# Edits to a minibinder against a Fur family ferric uptake regulator

The target is a Fur family transcriptional regulator (ferric uptake regulator) from the Bacteroidota/Chlorobiota group.

Target sequence: MKQEQLKKILRNADLKITKVRLRVLELLMESKAAMSHAQITDALEGLDLDKVTLYRTLNTFVDVGLAHKVATDERNWLYAIYSEDVHNCAEGHQHESAHAHFICEACDKIYCFPFEEKPIDLKKAEQQGFSVRQHEVRLHGTCPVCK

Starting binder sequence: GRISPAEFVAQYRQFMAAAREYRRQRRAANGAGGDDDDDDDDDDEDDEEELYAEVRELARRDPAFNRLKQMIEYYFDQFMRNGEADEVLELIRQ

All structures and binding effects described here are computed predictions, not measurements.

Design 1. The starting binder, which is the first baseline, receives p.Glu45Ser + p.Asp46Ile + p.Glu49Lys + p.Arg56His, all in helix 2. Glu45 forms a salt bridge with target Arg56, Asp46 forms one with target Arg21, Glu49 hydrogen-bonds to target Thr18, and binder Arg56 lies against target Asp48. After these edits, the binder is predicted to hold the target more loosely than the baseline does. His56 hydrogen-bonds to target Asp48, but Ser45, Ile46 and Lys49 make no lasting contact. Removing acids and adding a lysine probably suits this basic surface poorly. The edits are not kept.

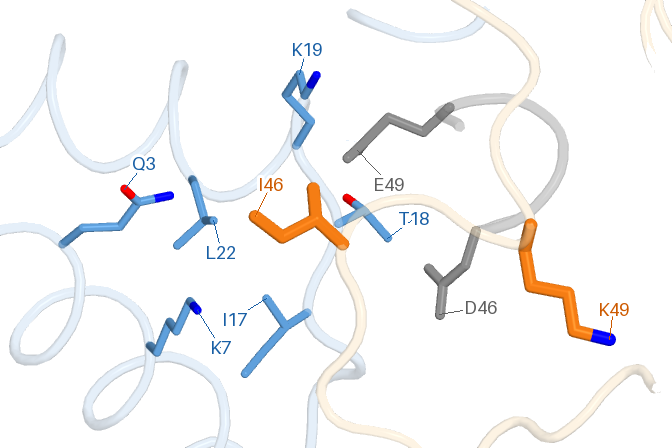
Edits p.Glu49Lys and p.Asp46Ile near target Ile17, Thr18 and Lys19, with the old binder overlaid on the new pose, old side chains in gray, new ones in orange and target residues in blue. Dashes in these pictures mark polar contacts in a single prediction; only those that persist from model to model count as bonds in the text.

Design 2. The edits are p.Tyr52Phe + p.Glu73Met + p.Phe76Ile + p.Ile92Leu. Tyr52 in helix 2 rests on target Leu47. In helix 3, Glu73 touches target Lys51, and Phe76 covers target Lys51, Val52 and Tyr55. Ile92 in helix 4 only grazes the target. If tested, this design is expected to come out far behind the baseline. No reliable binding arrangement emerges, so the new contacts are unknown. Losing the broad ring of Phe76 is a plausible cause, although no edit is isolated. The baseline stands.

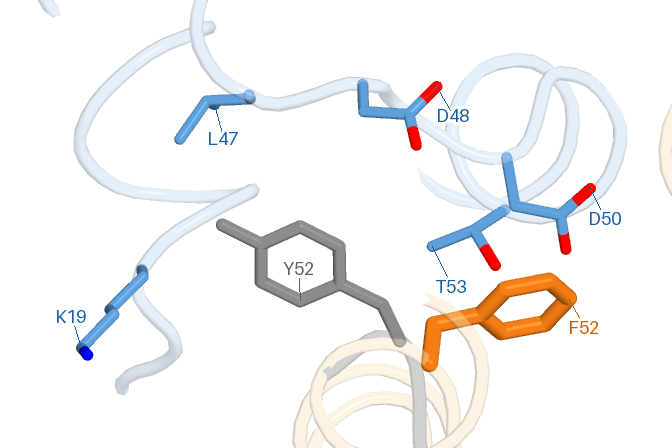
Edit p.Tyr52Phe with target Lys19, Leu47, Asp48, Asp50 and Thr53.

Design 3. This design combines p.Tyr12Phe + p.Glu49Phe + p.Glu50Ser + p.Asp77Asn. Tyr12 in helix 1 hydrogen-bonds to target Asp50, and Glu49 to target Thr18. Glu50 and Asp77 form salt bridges with target Lys16 and Lys51, respectively. Incorporating these edits is predicted to reduce affinity sharply. The binder cannot be placed on the target with confidence. Each edit removes a group that made a polar contact, and the combined loss is probably too great. None is retained.

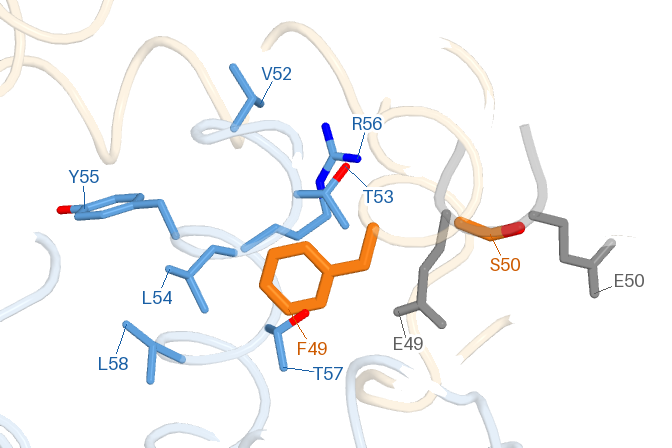
Edits p.Glu49Phe and p.Glu50Ser overlaid on the earlier design's pose, with target residues Val52 to Leu58.

Design 4. The single edit p.Phe15Tyr adds a hydroxyl to a helix 1 residue that has no stable contact with the target. In the prediction, this binder binds more strongly than the baseline. Tyr15 just reaches target Asp50. Elsewhere, binder Met80 settles against target Lys51, and binder Glu73 is no longer close to the like charge of target Asp48. A hydroxyl is a reasonable neighbor for a carboxylate, but so light a contact does not fully explain the gain. This design becomes the baseline.

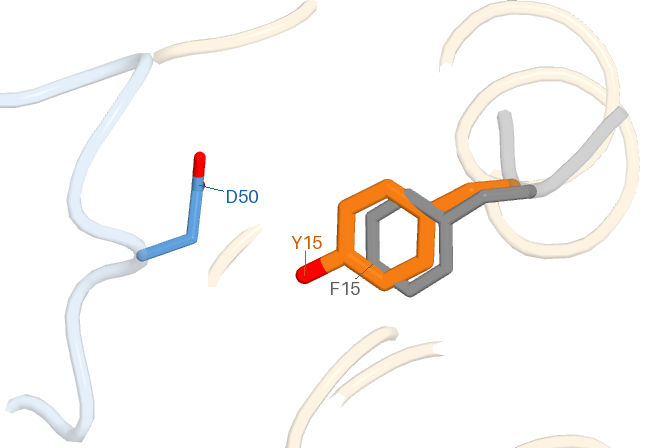
Edit p.Phe15Tyr with target Asp50.

Design 5. The edits are p.Asp46Thr + p.Leu89Gln. Asp46 touches target Lys16 and pairs with target Arg21, while Leu89 in helix 4 lies against target Tyr55 and Arg56. Once they are introduced, the modelled interaction stays about as strong. Thr46 keeps the Lys16 contact without the salt bridge. Gln89 preserves the packing and hydrogen-bonds to target Asn59, a bond that binder Asp86 gives up, and binder Arg93 pairs with target Asp63. Gains and losses appear to cancel, and the baseline is unchanged.

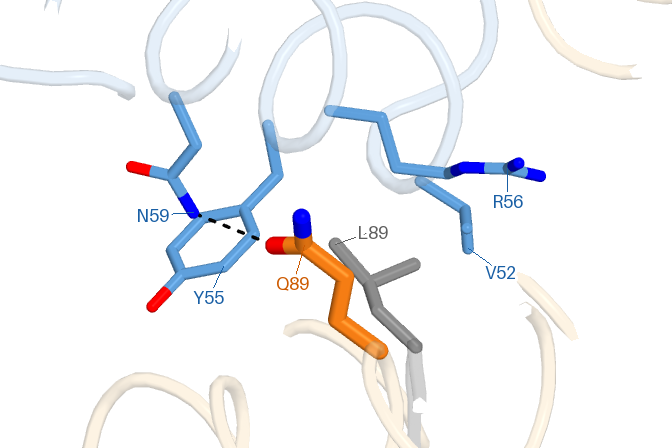
Edit p.Leu89Gln with target Val52, Tyr55, Arg56 and Asn59.

Design 6. Here p.Tyr12Phe is made alone. In the current baseline, Tyr12 sits against target Val52. After this edit, the binder is expected to grip the target less tightly than the baseline does. Phe12 retains the Val52 contact, while binder Asp46 loses touch with target Lys16. These contacts do not readily explain the decline. The hydroxyl may help through its proximity to target Asp50, to which it bonds in the starting design. Tyr12 stays.

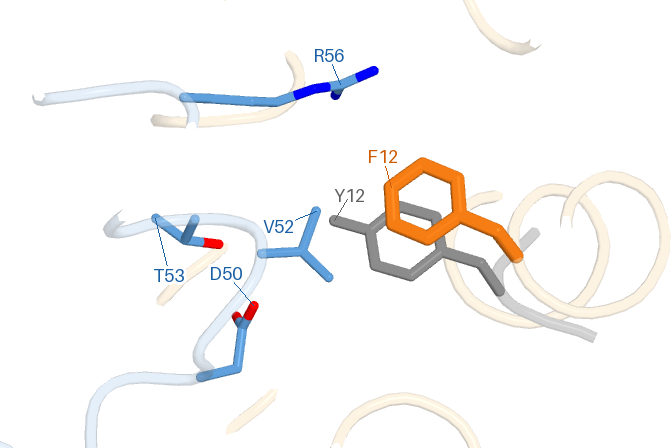
Edit p.Tyr12Phe with target Asp50, Val52, Thr53 and Arg56.

Design 7. The edits are p.Glu49Leu + p.Arg56Lys + p.Asp77Asn + p.Ala85Arg. Glu49 now hydrogen-bonds to target Thr18 and Thr57 and pairs with target Arg21. Binder Arg56 bonds to the backbone of target Gly46, Asp77 pairs with target Lys51, and Ala85 in helix 4 touches target Tyr55. If tested, this design should fall far behind the baseline, according to the prediction. It yields no dependable pose. Leucine cannot supply the polar bonds of Glu49, and the added net positive charge may be unwelcome near the target's basic residues. The set is discarded.

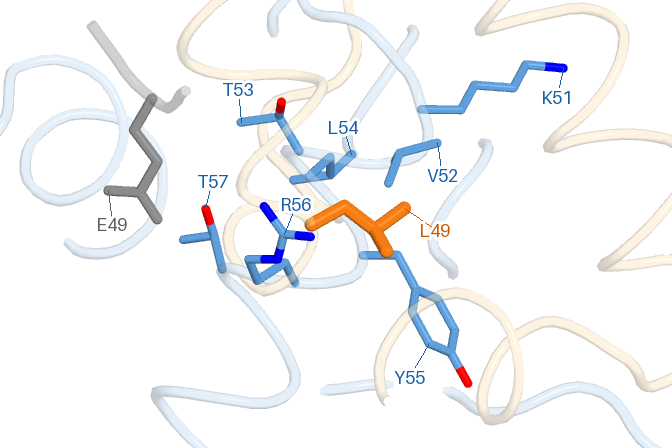
Edit p.Glu49Leu overlaid on the earlier design's pose, with target residues Lys51 to Thr57.

Design 8. This design carries p.Glu49Gln + p.Leu89Asp. Glu49 engages target Thr18, Arg21, Thr53 and Thr57, and Leu89 packs against target Tyr55 and Arg56. Incorporating the pair is predicted to boost affinity. Gln49 keeps the hydrogen bonds to Thr18 and Thr57 and lies against target Val20 and Arg21, while binder Glu45 picks up a salt bridge with that arginine. Asp89 forms a salt bridge with target Arg56 and a hydrogen bond with target Asn59. The amide seems sufficient at position 49, and the acid complements the charge facing position 89, although their separate effects are unknown. Both edits enter the baseline.

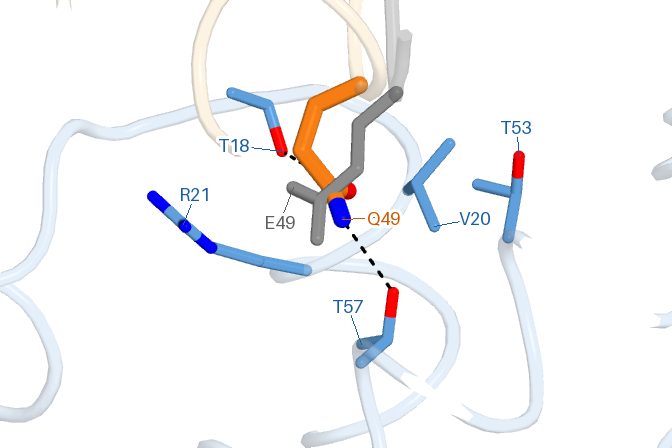
Edit p.Glu49Gln with target Thr18, Val20, Arg21, Thr53 and Thr57.

Design 9. The edits are p.Gln49Asp + p.Glu73Arg + p.Phe76Tyr + p.Asp77Glu. Gln49 bonds to target Thr18 and Thr57. The other residues, all in helix 3, surround target Lys51, with Phe76 also covering target Val52 and Tyr55. This binder is computed to bind far more weakly than the baseline. Its position on the target is unresolved. Asp49 may be too short to span the threonines, Arg73 may repel Lys51, and the hydroxyl of Tyr76 may fit poorly, but these possibilities cannot be separated. The baseline remains.

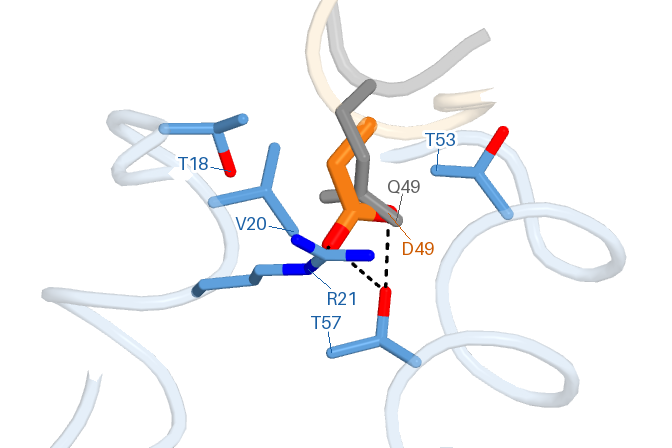
Edit p.Gln49Asp with target Thr18, Val20, Arg21, Thr53 and Thr57.

Design 10. The edits are p.Glu45Gly + p.Asp89Trp. Glu45 pairs with target Arg21 and hydrogen-bonds to target Thr60, while Asp89 bonds to target Arg56 and Asn59. Once they are introduced, the predicted interaction weakens. Gly45 only brushes target Lys16 and Ile17, and binder Gln49 loses its packing against target Val20 and Arg21. Trp89 lies across target Tyr55, Arg56 and Asn59 without polar bonds. The added bulk apparently does not make up for the lost salt bridges, and glycine may also loosen helix 2. Neither edit is kept.

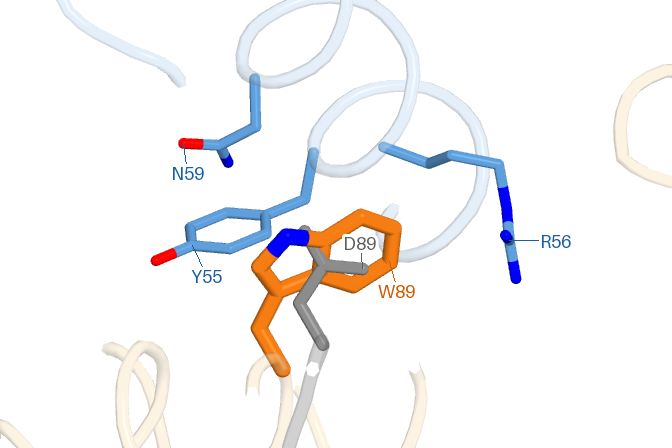
Edit p.Asp89Trp with target Tyr55, Arg56 and Asn59.

Design 11. The single edit p.Tyr15Arg replaces the helix 1 residue that lightly contacts target Asp50. After this edit, the binder is predicted to hold the target about as tightly as the baseline does. Arg15 forms a salt bridge with Asp50, but binder Glu73 now sits close to that same acid, and their repulsion may offset the benefit. Either polar side chain appears acceptable here. Tyr15 is retained.

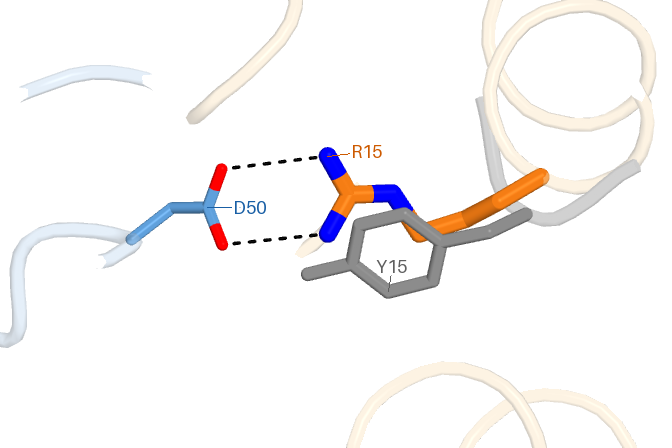
Edit p.Tyr15Arg with target Asp50.

Design 12. The edits are p.Gly34Ala + p.Asp46Ala + p.Lys69Arg + p.Glu73Gln. Gly34 in a loop and Lys69 in helix 3 have no persistent target contact in this baseline. Asp46 touches target Lys16 and pairs with target Arg21, and Glu73 rests on target Lys51. If tested, this design is expected to come out ahead of the baseline. Arg69 forms salt bridges with target Asp48 and Asp50 and bonds to the Asp48 backbone. Gln73 hydrogen-bonds to Asp50 and to the Lys51 backbone, and binder Tyr15 now bonds to Asp50 as well. Ala46 keeps the Lys16 contact, while Ala34 stays clear of the target. The likeliest explanation is a better match to the target's acidic loop, with hydrogen-bond donors added and a nearby negative charge removed, though no edit is tested alone. The whole set enters the baseline.

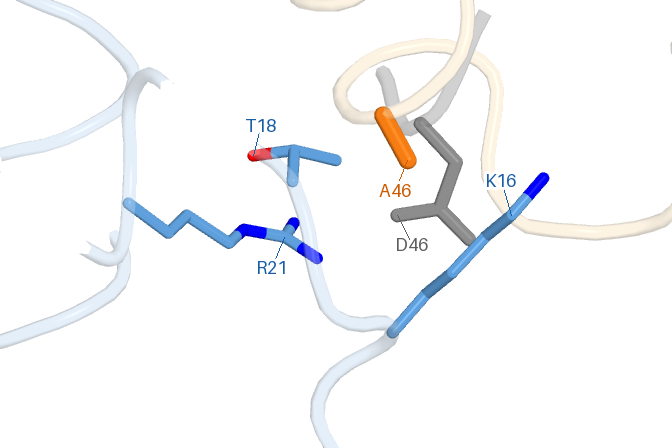
Edit p.Asp46Ala with target Lys16, Thr18 and Arg21.

Design 13. The edits are p.Tyr15Trp + p.Met80Leu. Tyr15 hydrogen-bonds to target Asp50, and Met80 in helix 3 contacts target His37, Lys51 and Tyr55. Incorporating them is predicted to lower affinity. Trp15 touches Asp50 without bonding to it, and Leu80 no longer reaches Lys51. Binder Tyr52 also loses contact with target Leu47 and Leu49. The missing hydrogen bond and the shorter, branched leucine could each contribute. The baseline is kept.

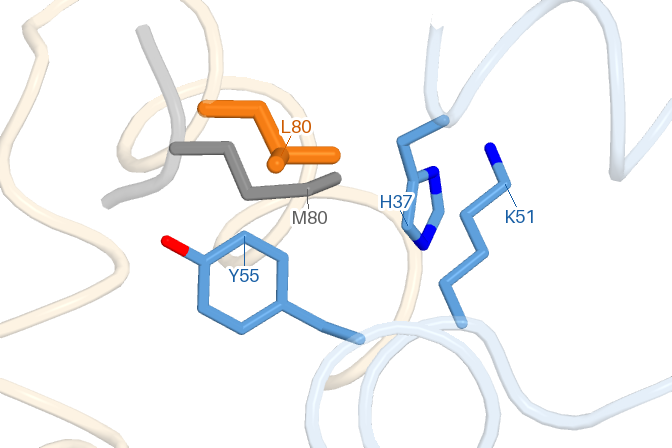
Edit p.Met80Leu with target His37, Lys51 and Tyr55.

Design 14. The edits are p.Asp43Asn + p.Gln49Glu + p.Phe76Tyr + p.Asp86Asn. Asp43, in a loop, pairs with target Arg21, and Gln49 bonds to target Thr18, Arg21 and Thr57. Phe76 covers target Lys51, Val52 and Tyr55, and Asp86 in helix 4 bonds to target Tyr55 and Asn59. In the prediction, this binder binds far more weakly than the baseline. The pose shifts: Asn43 loses contact, Glu49 only touches Thr18, and Tyr76 leaves Val52 and bonds to target His37. Asn86 moves to target Arg75, Asn76 and Trp77. Glu49 is tolerated in earlier baselines, so the other edits or the combination more probably cause the displacement. None is adopted.

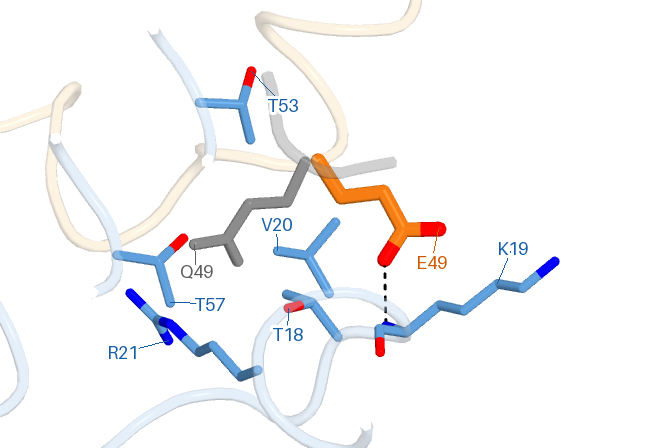
Edit p.Gln49Glu with target Thr18, Lys19, Val20, Arg21, Thr53 and Thr57.

Design 15. The edits are p.Phe76Leu + p.Asp89Ser. Phe76 lies on target Lys51, Val52 and Tyr55, and Asp89 bonds to target Arg56 and Asn59. Once they are introduced, the modelled interaction weakens greatly. No trustworthy complex is obtained. Leucine probably cannot fill the space of the flat ring, and serine gives up the salt bridge. Because position 89 is uncharged in earlier baselines, the Phe76 edit is the stronger suspect. Both edits are dropped.

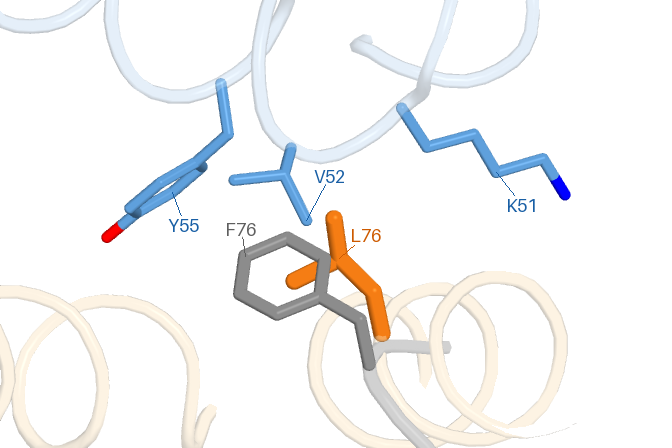
Edit p.Phe76Leu with target Lys51, Val52 and Tyr55.

The best binder overall is design 12, which carries p.Phe15Tyr + p.Gly34Ala + p.Asp46Ala + p.Glu49Gln + p.Lys69Arg + p.Glu73Gln + p.Leu89Asp. It is predicted to bind far better than the starting design, and its interface is modelled with confidence.

Final binder sequence: GRISPAEFVAQYRQYMAAAREYRRQRRAANGAGADDDDDDDDDDEADEQELYAEVRELARRDPAFNRLRQMIQYYFDQFMRNGEADEVDELIRQ

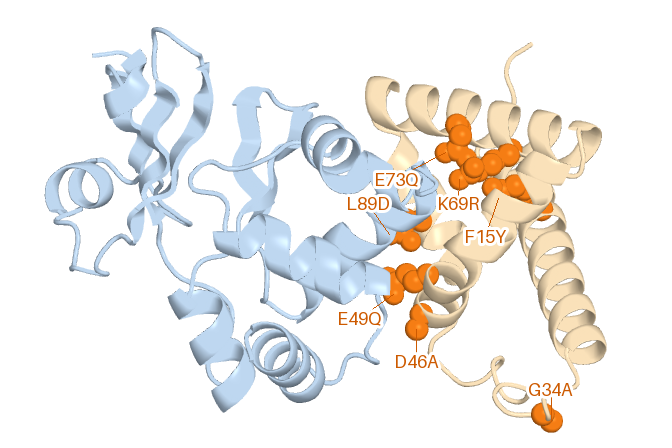
The final complex, with the target in pale blue, the binder in pale orange and side chains that differ from the start as orange spheres.

Against this target, the predictions favor a nonpolar center surrounded by matched polar groups. Binder Phe76 and Met80 cover the patch formed by target His37, Lys51, Val52 and Tyr55, while binder Phe8 and Tyr12 rest on Val52. Every design that replaces Phe76 fares far worse, although always alongside other edits. Target Asp48 and Asp50 are best met by donors and positive charge: binder Tyr15, Arg56, Arg69 and Gln73. The target's basic residues are best met by acids: binder Asp43 and Glu45 for Arg21, Glu50 for Lys16, Asp77 for Lys51, and Glu48 and Asp89 for Arg56. Binder position 49 suits a long polar side chain, with glutamine bridging target Thr18 and Thr57 in the best design, and Asp86 bonds to target Tyr55 and Asn59. Position 46 can do without its charge. The predictions argue against removing the hydroxyl at position 12 or 15 and, less directly, against hydrophobic, basic or short residues at 49, an acid at 73, and stripping several salt bridges at once.